The target was a PadR family transcription regulator.

Target sequence: MSKWLASGLRRDVCVVVAGEGSPTQQSVKRAVERKHDDRIDPQRFVGVIRKLESAGIIERERDGLHDRLLLTDAGQRRLREHHAWVADYLDD

Starting minibinder sequence: RLEEARRYLRRQFPGWDVRLALEDGDLAIELKAPGSRPVRYSIPERVFDAAKSPREVFDHVEWAMFIVFSNGPAEARRLFKRAIEELERRLAAR

Co-folded model of the target and the binder:
């Protein structure tokens, strides 16, 4: 398993960004909170976003007041690798 | 109504100190994470009154706190002012 996916929260963020295309940070936070039926501390959430950015997995697109998050090519590859690994175990 | 707003913010900032007060035509908002300095925002009472729900207003506060964590409080205050001005225009148009 890739080191960038060691945190379930990091993985879930990547999944939401990939699935929603270019969501805002708040949209991602709400989607992950809905999945887990739990609230995420905003400071912890921003820390996760910053770690994913520094690892080259996501990037921001600034447009006026709002940032939108994008999965980079590297992020897409790593997420697909993780999915393939999971599918290899579950599709038996 | 004010208590509903407090409940909303407490859900979004679990374990934080949240203070709301209506002061001279403004809603004063103070948020303090454990071990940190408080951060303060102000929203015209007219904007708070015109909003359909706490989410419509206080999602901007949460967003501004993301900016505090990423870029610092000065940038957050600047962007928050712009966001509330934009919200006010939108509310006035409906």
């Amino acid at each position: 398993m890739s080191k960038w996916l060691a945190s379930g929260l990091r993985r879930d963020v990547c999944v939401v960004v990939a699935g929603e295309g270019s969501p805002t940070q708040q949209s991602v936070k709400r989607a992950v909170e809905r999945k887990h039926d739990d609230r995420i501390d905003p400071q912890r959430f921003v820390g996760v976003i910053r770690k994913l950015e520094s690892a080259g997995i996501i990037e921001r697109e600034r447009d006026g007041l709002h940032d939108r998050l994008l999965l980079t090519d590297a992020g897409q590859r790593r997420l697909r690798e993780h999915h393939a690994w999971v599918a290899d175990y579950l599709d038996d | 109504r004010l208590e509903e707003a407090r409940r909303y913010l407490r859900r979004q900032f679990p374990g934080w100190d949240v203070r709301l007060a209506l002061e001279d035509g403004d809603l004063a908002i103070e948020l303090k994470a454990p071990g940190s300095r408080p951060v303060r925002y102000s929203i015209p009472e007219r904007v708070f009154d015109a909003a359909k729900s706490p989410r419509e207003v206080f999602d901007h506060v949460e967003w501004a706190m993301f900016i505090v964590f990423s870029n610092g409080p000065a940038e957050a205050r600047r962007l928050f002012k712009r966001a509330i001005e934009e919200l006010e225009r939108r509310l006035a148009a409906r």

Every structure and outcome described here was computed, and none rests on a binding measurement.

The first variant carried p.Asn71Tyr in helix 3 of the binder, where the asparagine made no steady contact with the target. The substitution was predicted to be tolerated, and the starting design remained the baseline. The tyrosine only grazed target Arg60 and Asp67, probably too lightly to matter.

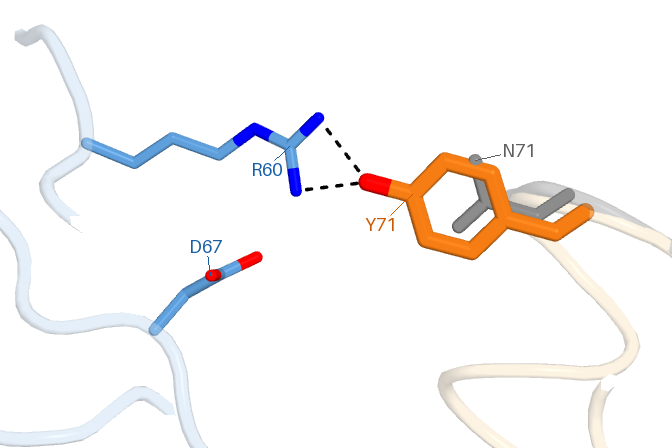
Binder substitution p.Asn71Tyr is shown with target Arg60 and Asp67, with the old side chain in gray, the new one in orange and target residues in blue. In every panel, a dashed line is a polar contact in that particular model; the text counts only contacts that most of the models share.

Variant 2 combined p.Phe13Met and p.Asp59Leu. The binder's loop residue Phe13 had rested on target Pro42, while its Asp59, in helix 3, made a backbone hydrogen bond with target Gln26 and a salt bridge with target Arg30. The pair was predicted to be severely damaging, and no reliable complex emerged. Leucine cannot pair with an arginine's charge, and methionine offers no flat ring to a proline, so either loss could have been responsible.

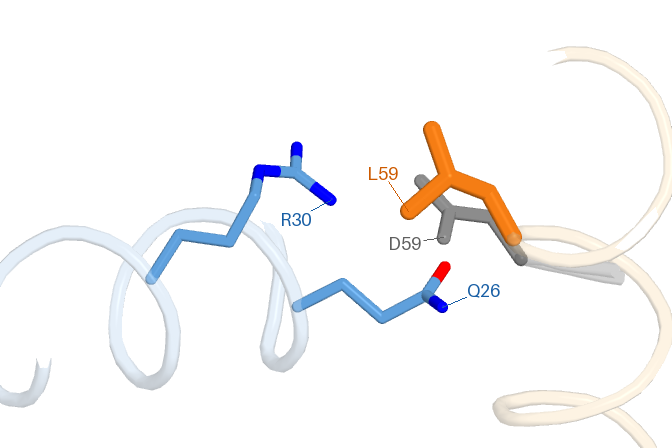
Binder p.Asp59Leu is overlaid on the baseline pose with target Gln26 and Arg30.

In variant 3, p.Phe69Tyr came with p.Glu75Phe. Binder Phe69, in helix 3, had packed against target Pro42, Gln43 and Val46 and shared a backbone hydrogen bond with target Arg50. Binder Glu75, in helix 4, had no steady partner. A much weaker binder was expected, and its position on the target was uncertain. The added hydroxyl may have suited the largely nonpolar patch poorly, although the other substitution could equally have been at fault.

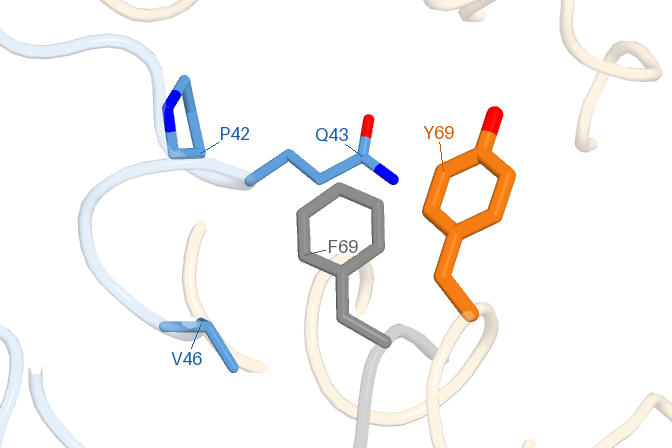
Binder p.Phe69Tyr is overlaid on the baseline pose with target Pro42, Gln43 and Val46.

Variant 4 introduced p.Trp63Arg and p.Phe69Ala, both in helix 3. The tryptophan had lain against target Leu65, and the phenylalanine against target Pro42, Gln43 and Val46. Together the substitutions were expected to reduce affinity. The model gave no dependable pose, but removing two aromatic rings plausibly cost nonpolar packing at both sites.

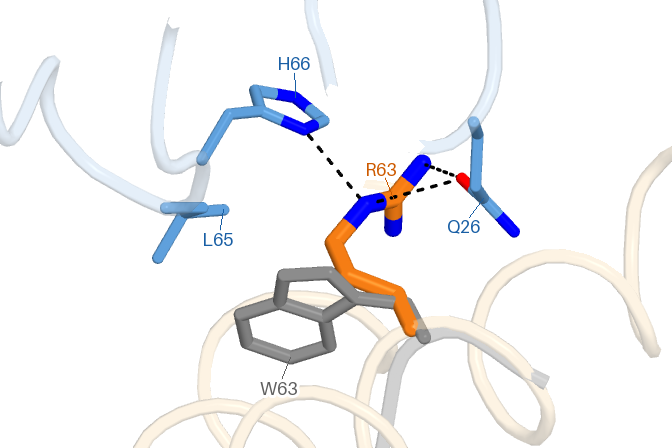
Binder p.Trp63Arg is shown with target Gln26, Leu65 and His66.

Variant 5 made the single substitution p.Phe66Ile in helix 3. This phenylalanine had reached across target Gln25, Gln26, Lys29, Pro42, Phe45 and Val46. Isoleucine was predicted to be tolerated, leaving the baseline unchanged. It packed only against target Gln25 and Val46. Elsewhere, binder Arg55 stopped packing on target Arg30, and binder Glu62 came near the like charge of target Glu33. These contacts did not explain why the outcome held steady, though a compact hydrophobic group may have filled enough of the site.

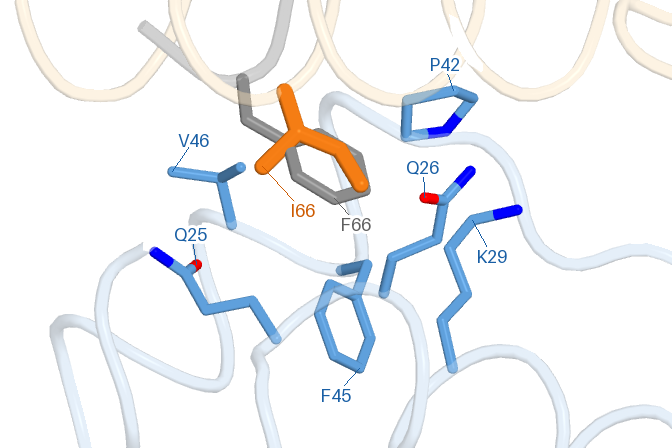
Binder p.Phe66Ile is shown with target Gln25, Gln26, Lys29, Pro42, Phe45 and Val46.

Variant 6 carried only p.Trp63Leu, replacing the ring that lay against target Leu65. This was predicted to be highly damaging, and the binder could not be placed with confidence. Since leucine is also nonpolar, hydrophobic character alone was apparently insufficient here, and shape probably mattered.

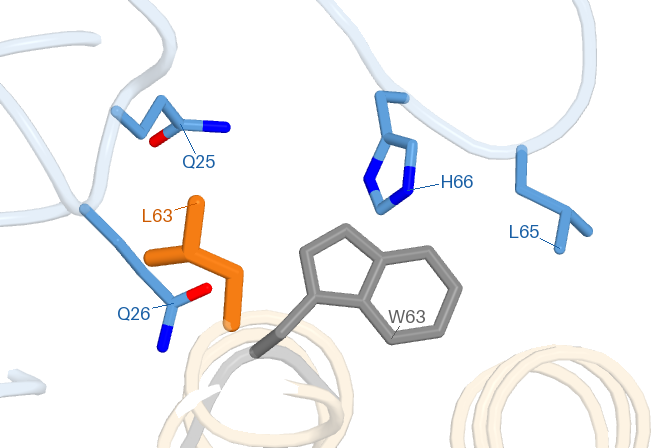
Binder p.Trp63Leu is overlaid on the baseline pose with target Gln25, Gln26, Leu65 and His66.

Variant 7 brought together p.Asp59Glu, p.Glu62Lys and p.Arg82Met. Binder Asp59 had engaged target Gln26 and Arg30. Binder Glu62, on the same helix, had hydrogen bonded to target Gln26 and both packed and formed a salt bridge with target Lys29. Binder Arg82, in helix 4, had leaned on target Leu65. The set was expected to reduce affinity sharply, and it yielded no trustworthy complex. Placing a lysine opposite target Lys29 would turn attraction into repulsion, a plausible cause that this combination could not isolate.

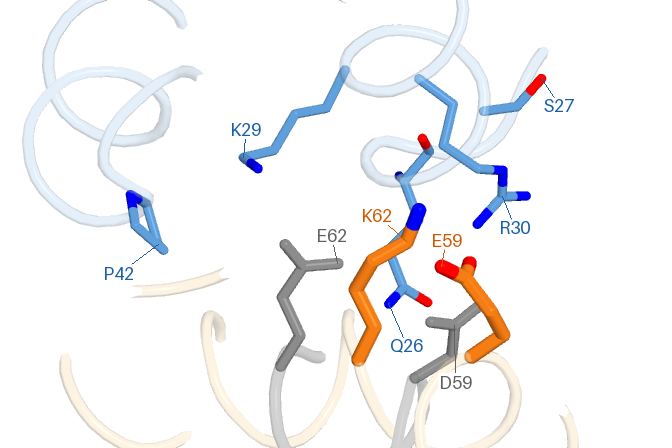
Binder p.Glu62Lys and p.Asp59Glu are overlaid on the baseline pose with target Gln26, Ser27, Lys29, Arg30 and Pro42.

Variant 8 tested p.Glu75Leu alone, at a helix 4 position with no steady target contact. It was expected to be a weaker binder, and its pose was unresolved. No lost contact accounted for this, although the acid may have contributed a looser attraction to nearby target Arg62.

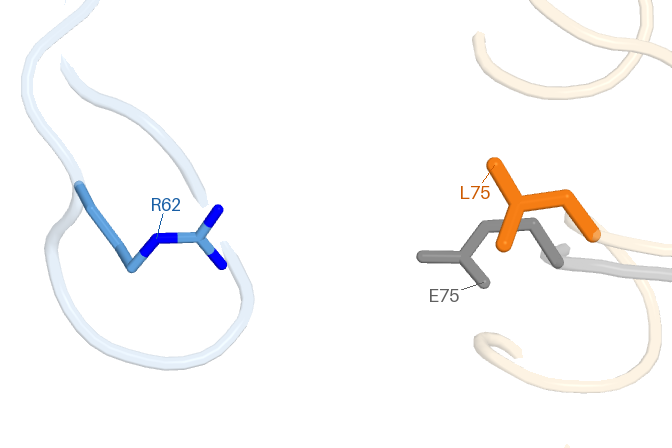
Binder p.Glu75Leu is shown with target Arg62.

With p.Phe66Trp, variant 9 enlarged the ring that sat among target Gln25, Gln26, Lys29, Pro42, Phe45 and Val46. The substitution was predicted to be damaging. No convincing arrangement was found, perhaps because a site that accepted phenylalanine or isoleucine had too little room for an indole.

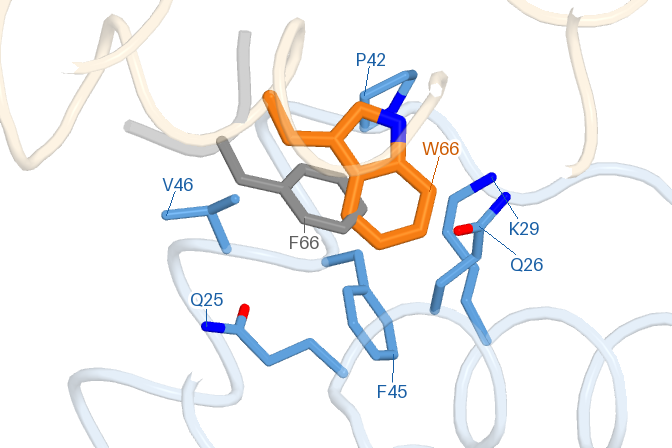
Binder p.Phe66Trp is shown with target Gln25, Gln26, Lys29, Pro42, Phe45 and Val46.

Variant 10 paired p.Ser36Gln with p.Trp63Thr. The serine, in a binder loop, had no lasting partner, and the tryptophan had packed on target Leu65. The pair was predicted to be advantageous and became the new baseline. Binder Gln36 reached target Gln43 with a hydrogen bond, while binder Thr63 nestled against target Gln26, Leu65 and His66. Three other binder residues gained contacts: Asp59 packed on target Gln26, Ser70 hydrogen bonded to target Arg60, and Leu79 met target Leu65. A small, polar threonine may have allowed closer seating than tryptophan or leucine, but its contribution could not be separated from the glutamine's.

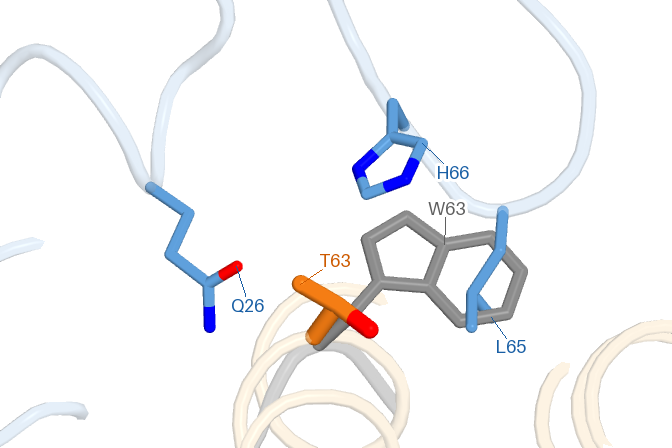
Binder p.Trp63Thr is shown with target Gln26, Leu65 and His66.

On this baseline, variant 11 added p.Phe13Tyr and p.Ile67His. Binder Phe13 had covered target Pro42, and binder Ile67, in helix 3, had just brushed target Leu65 and Asp67. The prediction was for a far weaker binder, with no settled pose. Both substitutions brought polar groups toward nonpolar target side chains, where burial would be costly without a hydrogen bond partner.

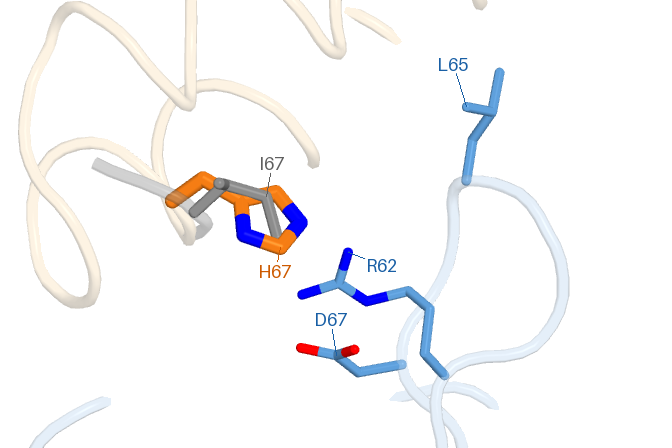
Binder p.Ile67His is shown with target Arg62, Leu65 and Asp67.

Variant 12 removed two acids through p.Glu62Ala and p.Glu75Val. Binder Glu62 had engaged target Gln26 and Lys29, and in this baseline binder Glu75 formed a salt bridge with target Arg62. A large loss of affinity was expected. The complex could not be modelled reliably, but neither replacement can form a salt bridge, so lost charge pairing was a likely reason.

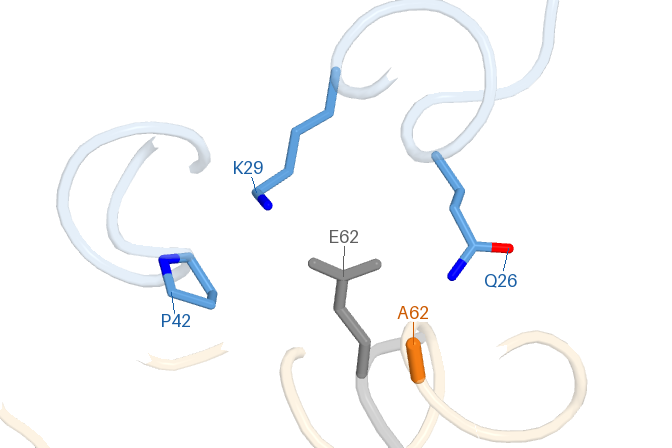
Binder p.Glu62Ala is overlaid on the baseline pose with target Gln26, Lys29 and Pro42.

In variant 13, the substitutions were p.Asp59Thr and p.Phe69Ser. The aspartate had contacted target Gln26 and paired with target Arg30, and the phenylalanine had covered target Pro42, Gln43 and Val46. This combination was predicted to be very damaging and left the binder's placement in doubt. It presumably gave up both a salt bridge and nonpolar packing, in unknown shares.

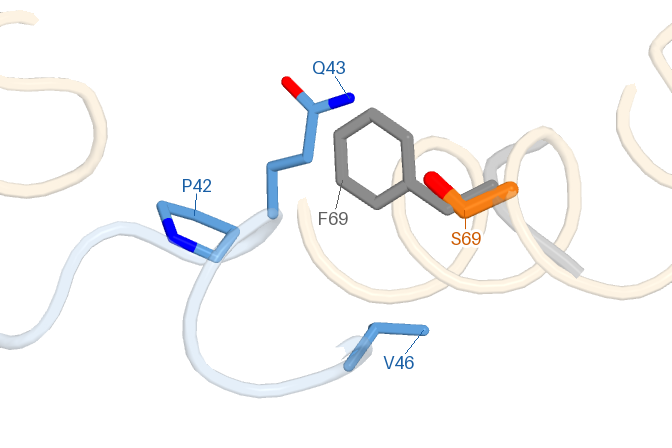
Binder p.Phe69Ser is overlaid on the baseline pose with target Pro42, Gln43 and Val46.

Variant 14 contained p.Gln36Leu and p.Arg55Tyr. Binder Gln36 had hydrogen bonded to target Gln43, whereas binder Arg55, in helix 3, sat near the like charge of target Arg30. The variant was expected to be a weaker binder, and no firm pose was obtained. Any relief of repulsion may have been outweighed by the missing hydrogen bond, or the tyrosine itself may have fitted poorly.

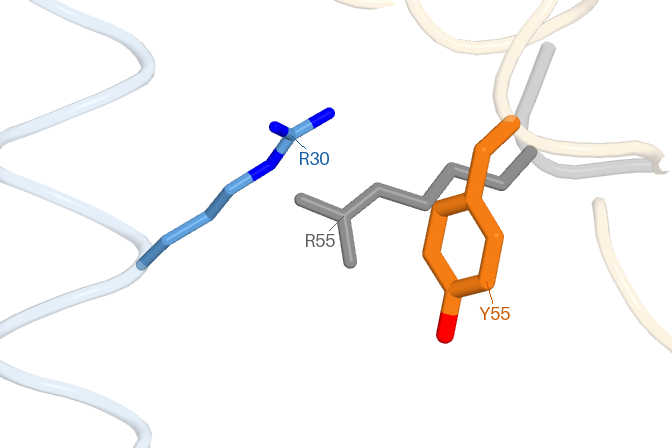
Binder p.Arg55Tyr is shown with target Arg30.

Variant 15 joined p.Trp16Tyr to p.Phe66Ser. The binder's loop residue Trp16 had donated a hydrogen bond to target Asp41, and its Phe66 still occupied the site around target Gln25 and Val46. These substitutions were expected to reduce affinity greatly, and they produced no credible complex. Serine would leave that site mostly empty, while tyrosine might not place its donor where the indole did.

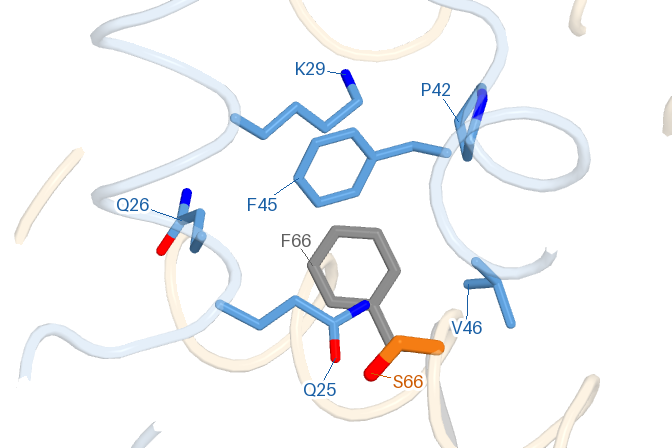
Binder p.Phe66Ser is shown with target Gln25, Gln26, Lys29, Pro42, Phe45 and Val46.

Variant 16 returned to p.Asn71Tyr, now on a baseline in which the asparagine lightly touched target Arg62. The substitution was expected to enhance affinity and was carried forward. The tyrosine packed against target Arg62 and Asp67 and hydrogen bonded to the aspartate, while binder Ile67 settled onto target Leu65. The same substitution had been neutral in variant 1, which suggested that the substitutions adopted since then had brought the ring and its hydroxyl within useful reach. The value of a side chain can depend on its background.

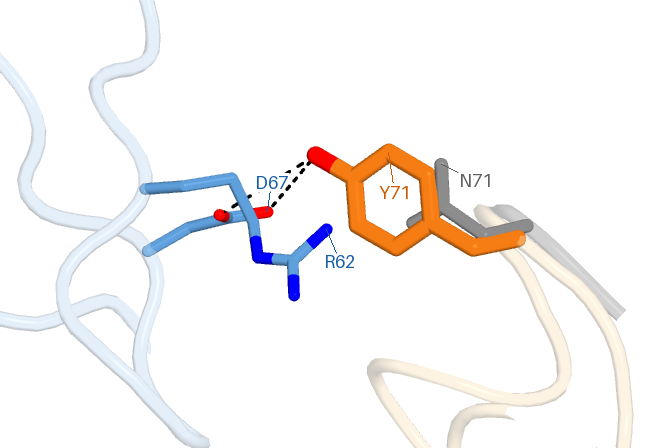
Binder p.Asn71Tyr is shown with target Arg62 and Asp67.

Variant 17 combined p.Arg11His and p.Phe66Leu. Binder Arg11, in helix 1, had packed against target Arg39 despite their like charges, and binder Phe66 had retained its broad set of contacts. The pair was predicted to be damaging. The histidine still packed on target Arg39, but the leucine kept only target Gln25, Gln26, Pro42 and Val46. Binder Trp16 and Arg82 gained packing on target Pro42 and Leu65, respectively, and binder Thr63 traded packing on target Gln26 for a hydrogen bond. Meanwhile, binder Gln36 lost its bond to target Gln43, and binder Asp59 its packing on target Gln26. This wider rearrangement may have mattered more than the missing ring, given that isoleucine had been tolerated earlier.

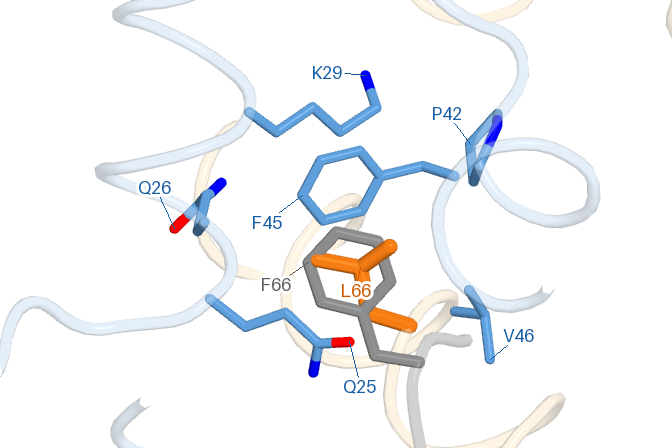
Binder p.Phe66Leu is shown with target Gln25, Gln26, Lys29, Pro42, Phe45 and Val46.

Variant 18 introduced p.Arg11Glu, p.Gln12Leu and p.Arg82Glu. Binder Arg11 had faced target Arg39, its neighbor Gln12 had skimmed target Arg30, Arg39, Ile40 and Pro42, and binder Arg82 by now had no steady partner. The result was expected to be a much stronger binder, and it became the baseline. Binder Glu11 formed a salt bridge with target Arg39. The binder's Leu12 made only glancing contacts and its Glu82 no steady ones, while its Phe66 lost touch with target Phe45. Replacing repulsion with attraction was the most evident explanation, and a more negative binder may have suited this basic surface generally, but none of these substitutions was tested alone.

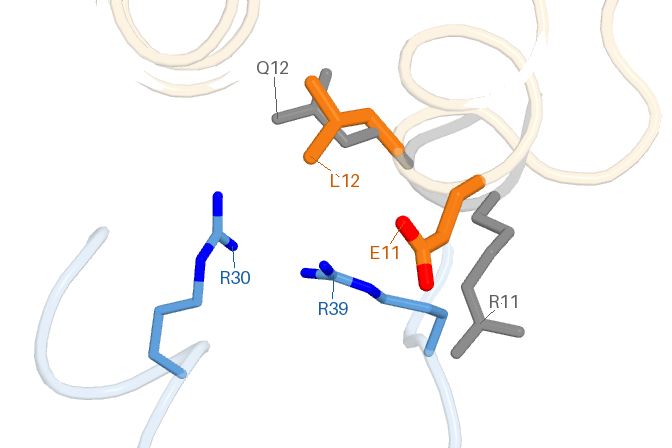
Binder p.Gln12Leu and p.Arg11Glu are shown with target Arg30 and Arg39.

Variant 19 carried p.Glu4Arg and p.Thr63Ser. Binder Glu4, in helix 1, had no steady target contact, and binder Thr63 had packed against target Gln26, Leu65 and His66. The pair was predicted to be tolerated but did not displace the baseline. The arginine found no partner. The serine kept the packing on target Leu65 and hydrogen bonded to target Gln26 and His66, which perhaps compensated for the missing methyl group.

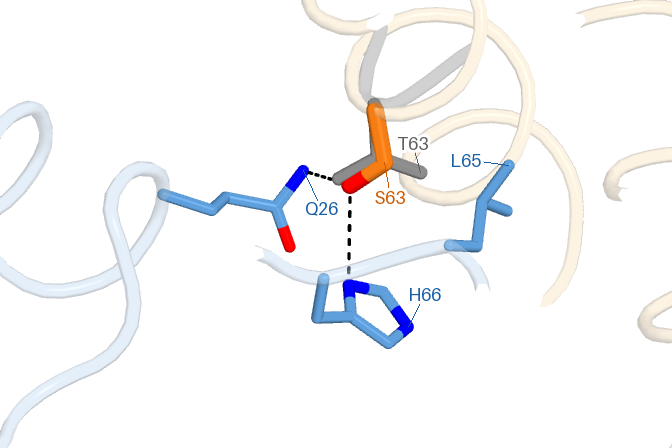
Binder p.Thr63Ser is shown with target Gln26, Leu65 and His66.

The best design overall was variant 18, which differed from the start by p.Arg11Glu, p.Gln12Leu, p.Ser36Gln, p.Trp63Thr, p.Asn71Tyr and p.Arg82Glu. It had a confidently modelled interface and was expected to be a far stronger binder than the starting design.

Final sequence: RLEEARRYLRELFPGWDVRLALEDGDLAIELKAPGQRPVRYSIPERVFDAAKSPREVFDHVETAMFIVFSYGPAEARRLFKEAIEELERRLAAR

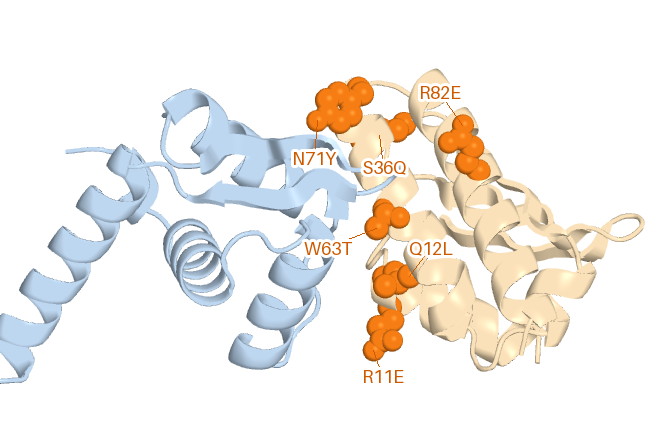
The final complex is shown with the target in pale blue, the binder in pale orange and the side chains that differ from the start as orange spheres.

Taken together, the predictions favored a binder with a nonpolar center on helix 3 and acids facing the target's basic residues. Binder Phe66 and Phe69 covered the patch around target Pro42 and Val46, supported by binder Phe13. Position 66 suited phenylalanine, or isoleucine in the starting background, while position 63 suited a small hydroxyl-bearing residue beside target Gln26, Leu65 and His66. The favored charge pairs were binder Glu11 with target Arg39, binder Asp59 with target Arg30, binder Glu62 with target Lys29 and Arg30, and binder Glu75 with target Arg62. Around them, the binder's Trp16, Gln36, Ser70 and Tyr71 hydrogen bonded to the target's Asp41, Gln43, Arg60 and Asp67, respectively, and the binder's Ile67 and Leu79 packed on target Leu65.

The predictions most directly disfavored leucine at binder position 63 or 75 and tryptophan at position 66, each tested alone. With less certainty, because the substitutions came in groups, they also argued against removing the interface acids, placing positive charge opposite target Lys29 or Arg39, and replacing the binder's phenylalanines at 13, 66 and 69 with small or polar side chains.